# Mutating a minibinder against ribosomal protein uS11

The target is uS11, a protein of the small ribosomal subunit, here from bacteria of the candidate phyla. The binder is a miniprotein of 76 residues.

Target sequence: MARTAKRTLASGTLFIQATYNNTMVTLADKEGNTVAWSSSGALGFSGAKKGTPFAAAKVGELLGEKAAMMGVKEVDVVIRGVGSGRESALRGFAGKGIEVTRIADDTPVPHNGPRPPKPRRI

Starting design: GENALPAYIEFEGSDPKVHDALSELADEIDRPLTVEEMAAAITEALRRRGVDKQRFRIHYEADGETRVLDVVYRRQ

Modelled complex:
Amino acid sequence: MARTAKRTLASGTLFIQATYNNTMVTLADKEGNTVAWSSSGALGFSGAKKGTPFAAAKVGELLGEKAAMMGVKEVDVVIRGVGSGRESALRGFAGKGIEVTRIADDTPVPHNGPRPPKPRRI
Amino acid sequence: GENALPAYIEFEGSDPKVHDALSELADEIDRPLTVEEMAAAITEALRRRGVDKQRFRIHYEADGETRVLDVVYRRQ
Repeated sequence: MARTAKRTLASGTLFIQATYNNTMVTLADKEGNTVAWSSSGALGFSGAKKGTPFAAAKVGELLGEKAAMMGVKEVDVVIRGVGSGRESALRGFAGKGIEVTRIADDTPVPHNGPRPPKPRRI
Repeated sequence: GENALPAYIEFEGSDPKVHDALSELADEIDRPLTVEEMAAAITEALRRRGVDKQRFRIHYEADGETRVLDVVYRRQ
């Protein structure tokens, strides 16, 4: 009898990071271990096209296909960034029949406060 | 033509630092990378985060064939 070591995952966490010029999608298990990853840059999109909804949808579709093949039934989604691809990546992923149980927006607040000047050295 | 290569990367292991490394890498990528450049970038990101050992597989298409670059990273 042969036992296959195929990776299976019943539920997980999907991280979507949509920045100005890239969309990254990470599938992790519930313990936070990375299982699969891709980005629009990794798919070969370049320049302004990396941040587009089309590129993001392709990333999401790819990860959704792999998640479905692993047996994933549901994910929690964590979205970061305000790039136009964040919704498209999620839709591409979910289009593979995987249930989205919740969505959290964890966009980091940019550091945008003024910095004090250095003291003068006289 | 149609030489765009879908690429996703599978990770094998249970090191939680890998996600942080990939998040940093995603912020750093500003141009298309070849498969070999991507492998080197992932390896460097893992090294900077103190990952000791990590296997990952880059799936890509070349000449109409699906190919896999299988990488075993070890901390030096």

All the structures and effects on binding described here are computed predictions, and none is a laboratory measurement.

The starting design lays its first strand alongside a target strand. Binder residues Ala7, Ile9 and Phe11 make backbone hydrogen bonds to target Ser38, Trp37 and Val35, respectively, while binder Tyr8 meets target Lys66. The binder's first helix covers the neighbouring surface, including target Phe15, Met24, Thr26, Thr34 and Trp37. The following loop and second helix reach target Lys50, Ser46 and Ala42. This design is the first running best, and each candidate is made from the running best and compared with it.

1. The first candidate changes binder phenylalanine 11 to serine and serine 23 to leucine. Phe11 lies against target Thr34 and Trp37, while Ser23, in the first helix, hydrogen bonds to target Gln17 and touches Met24. The pair is predicted to be harmful and is dropped. The model cannot place this binder with confidence. Losing the aromatic ring is a plausible cause, but either mutation could be responsible.

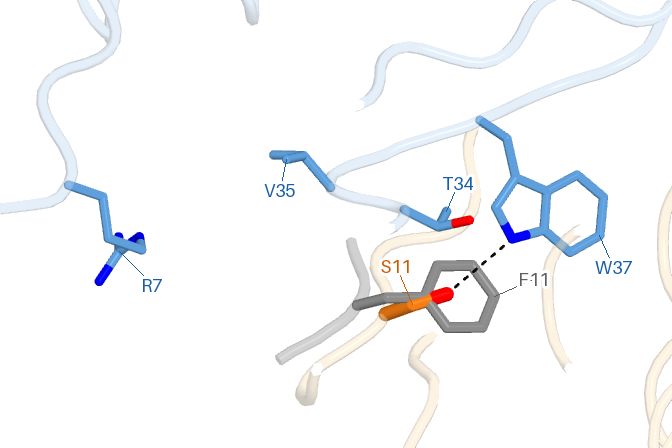
Phenylalanine 11 to serine, with the old side chain in gray, the new one in orange, and target Arg7, Thr34, Val35 and Trp37 in blue. Each close-up shows one of several predicted models, with close polar atoms joined by dashes; some don't hold up in repeat predictions, and the text doesn't count them.

2. Alanine 7 to leucine is combined with phenylalanine 11 to alanine, both in the binder's first strand. Ala7 has only its backbone bond to target Ser38, whereas Phe11 covers target Thr34 and Trp37. Predicted affinity decreases, so the starting design stays. No reliable arrangement of the complex emerges, and this candidate alone cannot separate the two effects.

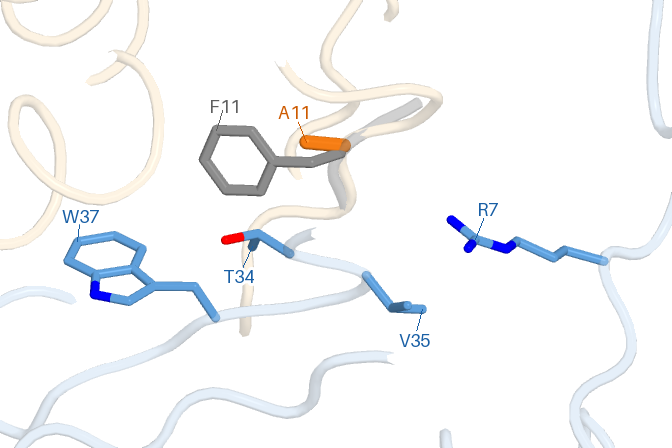
Phenylalanine 11 to alanine, beside target Arg7, Thr34, Val35 and Trp37.

3. Alanine 7 to leucine is now made alone, at the position bonded to target Ser38. It is expected to enhance affinity greatly, and the candidate becomes the running best. Leu7 keeps the backbone bond and reaches Leu62 on a target helix, probably burying hydrophobic surface that alanine is too short to cover. This also points to the removal of Phe11 as the problem in candidate 2.

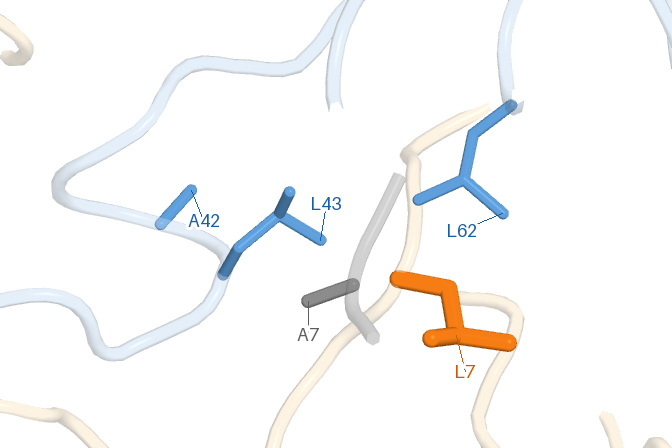
Alanine 7 to leucine, near target Ala42, Leu43 and Leu62.

4. In the binder's first helix, leucine 22 to arginine replaces a side chain resting on target Trp37. By the model, this candidate is far less likely to bind, and it is discarded. Its position on the target is uncertain. A long, charged side chain probably fits poorly where leucine offers a compact, nonpolar surface to the tryptophan ring.

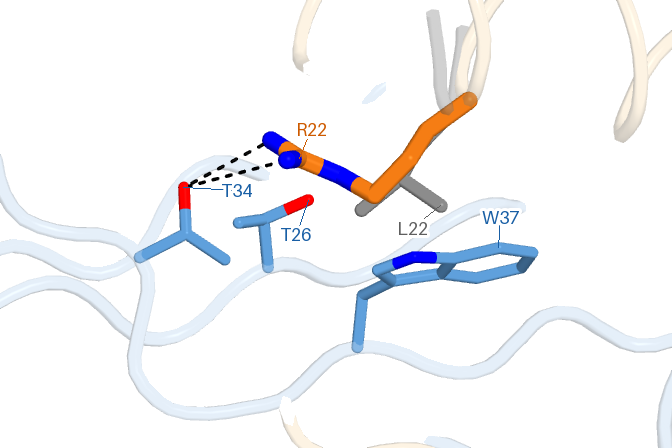
Leucine 22 to arginine, with target Thr26, Thr34 and Trp37.

5. Alanine 26 to serine alters a helix residue that touches target Met24 and makes a backbone hydrogen bond to target Asn22. The mutation is predicted to be helpful and is carried forward with Leu7. Ser26 retains both contacts and adds a second hydrogen bond to Asn22. The likely benefit is a polar contact gained with very little extra bulk.

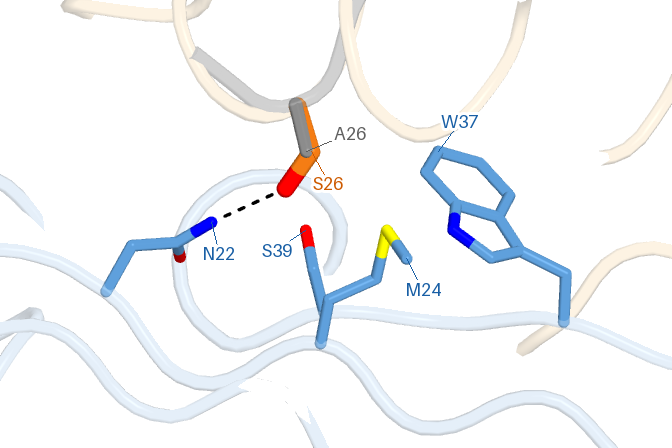
Alanine 26 to serine, among target Asn22, Met24, Trp37 and Ser39.

6. Proline 6 to isoleucine comes with serine 26 to alanine. Pro6, in the first strand, only grazes target Ala42 and Leu43, and Ser26 contacts target Asn22 and Met24. Predicted affinity increases, making this the running best, with Ile6, Leu7 and the original Ala26. Ile6 remains at the fringe of the interface, and the extra bond to Asn22 is gone. Since only Ile6 distinguishes this design from candidate 3, it earns the credit. Its contacts do not explain the gain, though isoleucine generally suits a strand better than proline does.

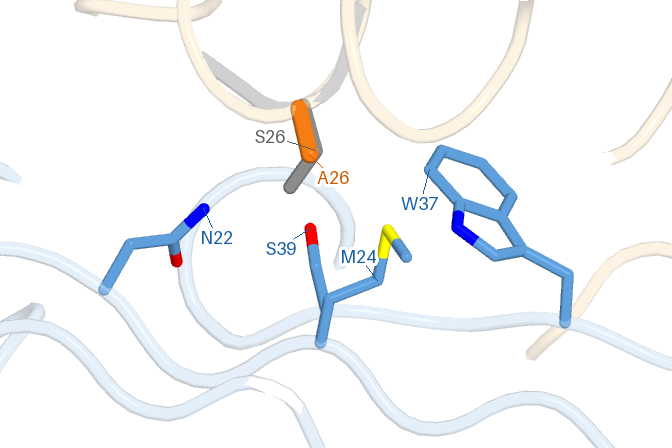
Serine 26 to alanine, among target Asn22, Met24, Trp37 and Ser39.

7. The next candidate changes isoleucine 9 to valine and glycine 13 to asparagine. Ile9 meets target Trp37 through both backbone and side chain, and Gly13, in a loop, brushes target Asn33. Together they are expected to reduce affinity, and neither is kept. Val9 preserves both Trp37 contacts, while Asn13 has no stable partner. Binder Ser14 now touches target Asn33, but binder His19 loses the hydrogen bond it makes to target Thr26 in the running best. Either the smaller strand residue or the altered loop could matter.

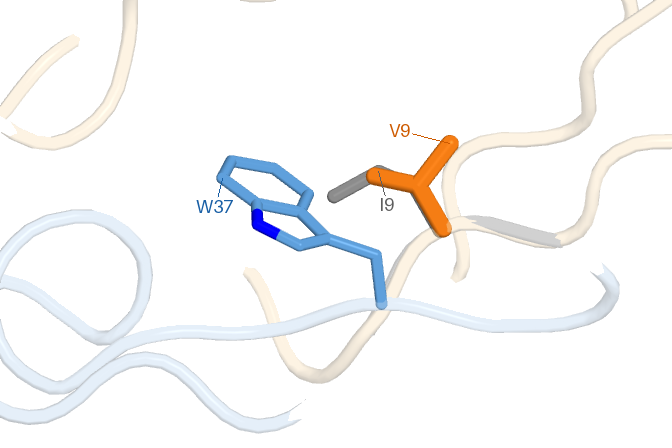
Isoleucine 9 to valine, next to target Trp37.

8. Aspartate 15 to proline changes a binder loop residue with no lasting target contact. This is predicted to be damaging, and Asp15 stays. Pro15 skims target Asn33, and target Thr34 gains contacts with binder Ser14 while losing binder Val18. Proline's restricted backbone may reshape the approach to the first helix.

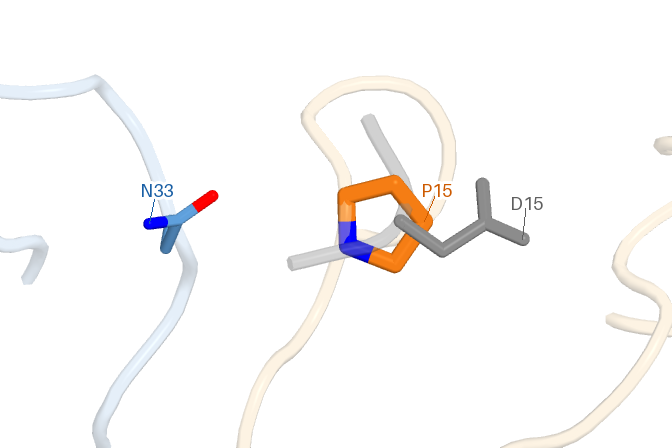
Aspartate 15 to proline, near target Asn33.

9. Glycine 13 to asparagine is tested by itself, where the loop lightly touches target Asn33. The model rates the candidate less likely to bind, so it is set aside. Asn13 again finds no steady partner, and the contacts offer little explanation. The loop may need a backbone shape that glycine adopts easily. This mutation could account for the outcome of candidate 7, leaving the effect of Val9 unresolved.

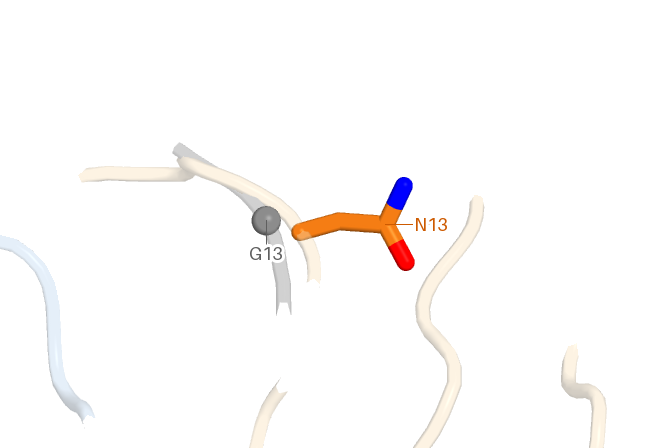
Glycine 13 to asparagine, with no target residue close enough to be drawn.

10. Phenylalanine 11 to leucine is paired with proline 32 to aspartate. Phe11 contacts target Thr34 and Trp37, and Pro32, in a loop, now sits against target Gly44. Predicted affinity decreases sharply, and the pair is rejected. Leu11 holds the backbone bonds but touches target Ala36 in place of Trp37, while Asp32 stays by Gly44. Binder Ile6 and Ile42 gain contacts, but Val18 leaves target Thr34 and His19 loses its bond to target Thr26. A need for the ring at position 11 would fit candidates 1 and 2 as well, although Asp32 may contribute.

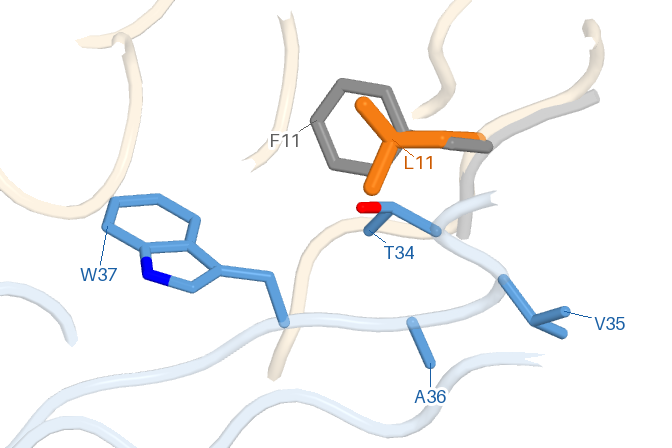
Phenylalanine 11 to leucine, beside target Thr34, Val35, Ala36 and Trp37.

11. Valine 18 to leucine and leucine 22 to isoleucine change helix residues lying on target Thr34 and Trp37, respectively. The combination is predicted to be very harmful and is not retained. Both new side chains keep those partners, yet the bond from binder His19 to target Thr26 disappears. Differently branched side chains may shift the helix even though they remain hydrophobic. Their individual effects are unknown.

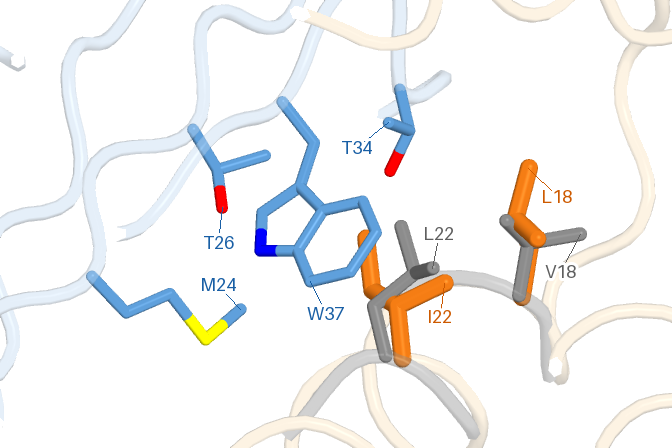
Valine 18 to leucine and leucine 22 to isoleucine, with target Met24, Thr26, Thr34 and Trp37.

12. Glutamate 28 to isoleucine affects a position late in the first helix that has no persistent target contact. It is predicted to be tolerated, with about the same affinity, and the running best stands. Ile28 also makes no steady contact, which probably explains why such different chemistry matters so little.

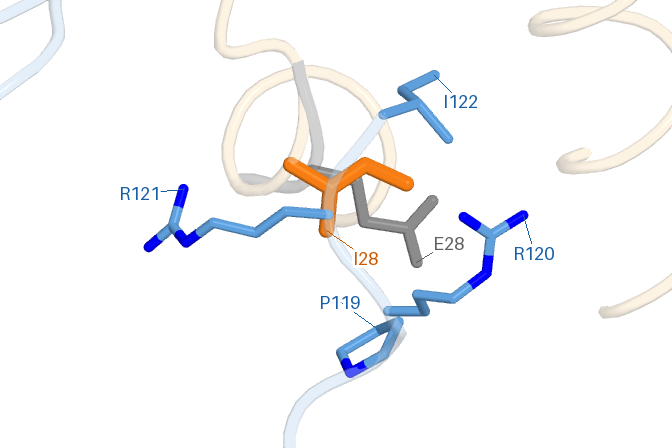
Glutamate 28 to isoleucine, with target Pro119, Arg120, Arg121 and Ile122.

13. Tyrosine 8 to serine shortens a strand residue that lies along target Lys66. The mutation is expected to reduce affinity substantially, so Tyr8 remains. Ser8 scarcely reaches target Trp37 and Lys66, and neighbouring Leu7 loses its contacts with target Ser38 and Leu62. The tyrosine ring, resting on lysine's long side chain, seems to help seat this part of the strand.

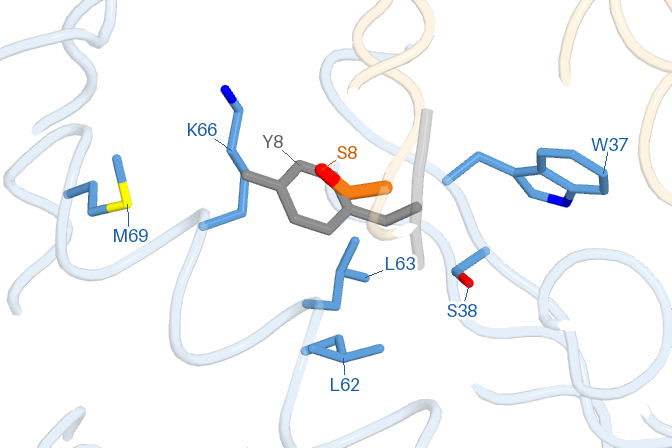
Tyrosine 8 to serine, with target residues including Trp37, Ser38, Leu62 and Lys66.

14. Tyrosine 8 to glutamine accompanies glycine 13 to glutamine. Tyr8 rests on target Lys66, and Gly13 just reaches target Asn33. By the model, binding becomes much less likely, and both mutations are dropped. Gln8 still touches Lys66, Gln13 has no regular partner, and binder His19 loses its bond to target Thr26. Glutamine may be a poor substitute for a flat ring, but Gly13 is also sensitive to replacement, so the cost cannot be assigned to one position.

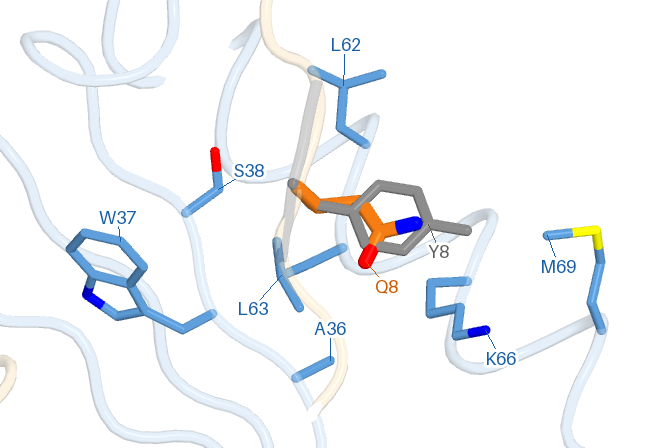
Tyrosine 8 to glutamine, with target residues including Trp37, Leu62, Lys66 and Met69.

15. Alanine 26 to leucine enlarges the helix residue facing target Asn22 and Met24. It is predicted to be strongly damaging, and alanine is kept. Leu26 touches target Gln17, Asn22 and Met24, and new contacts appear elsewhere. However, the backbone bond to Asn22 is lost, as are binder His19's bond to target Thr26 and binder Ser23's contact with Met24. Leucine probably wedges the helix out of a position that the smaller alanine and serine both allow.

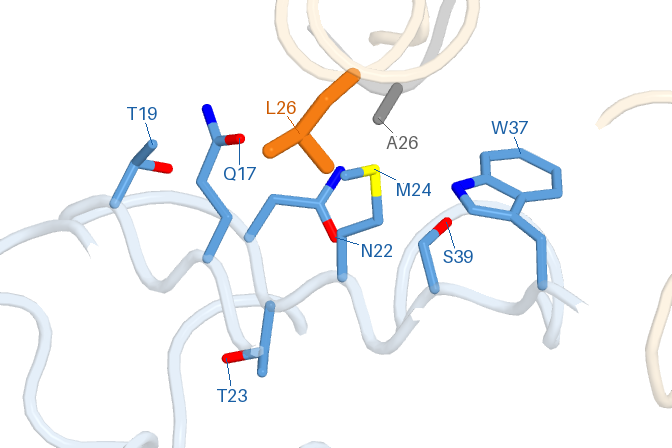
Alanine 26 to leucine, with target residues including Gln17, Asn22, Met24 and Trp37.

16. Aspartate 30 to serine changes a loop residue in glancing contact with target Ser46 and Lys50. Predicted affinity decreases, and the running best is unchanged. Ser30 makes the same faint contacts, so these do not explain the result. One possibility is a lost attraction between the aspartate's negative charge and Lys50.

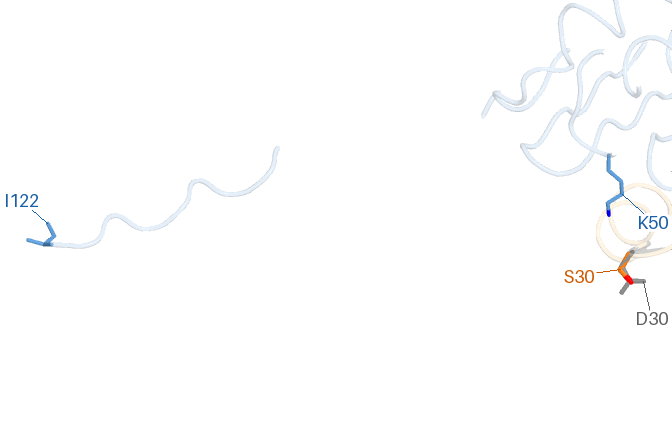
Aspartate 30 to serine, near target Lys50 and Ile122.

The best design overall is candidate 6, which carries proline 6 to isoleucine and alanine 7 to leucine. Its interface is modelled with confidence, and it is predicted to be far more likely to bind than the starting design.

Final design: GENALILYIEFEGSDPKVHDALSELADEIDRPLTVEEMAAAITEALRRRGVDKQRFRIHYEADGETRVLDVVYRRQ

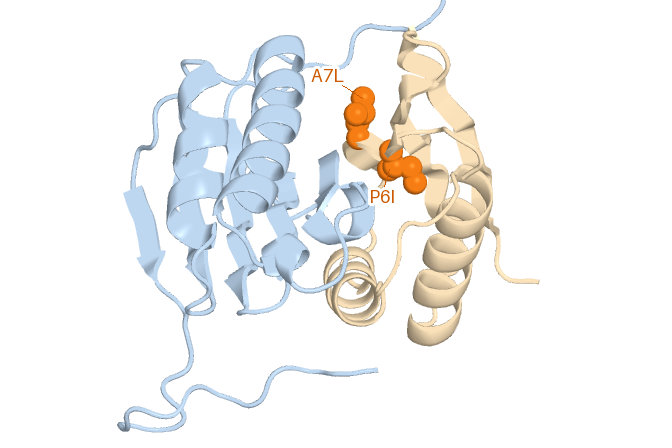
The final complex, with the target in pale blue, the binder in pale orange, and side chains that differ from the start as orange spheres.

For this target, the predictions favor a binder strand paired with target Val35 through Ser38. Along it, they favor isoleucine over proline at position 6, leucine at 7 to reach target Leu62, and aromatic rings at 8 and 11 against target Lys66 and Trp37. Binder Ile9, Leu22 and Leu25 complete a hydrophobic cluster around Trp37. Binder Glu10 and Glu12 form modelled salt bridges with target Lys66 and Arg7, though no candidate tests them.

On the binder's first helix, the predictions favor keeping Val18 and Leu22, with a small residue at 26, where serine outperforms alanine in the one direct comparison but is untested alongside Ile6. They also appear to favor the hydrogen bond from binder His19 to target Thr26, which several poorer candidates lose. They argue against arginine at 22, bulk at 26 and small side chains at 8 or 11, and they support leaving the loop residues Gly13, Asp15 and Asp30 in place, even though these hardly contact the target.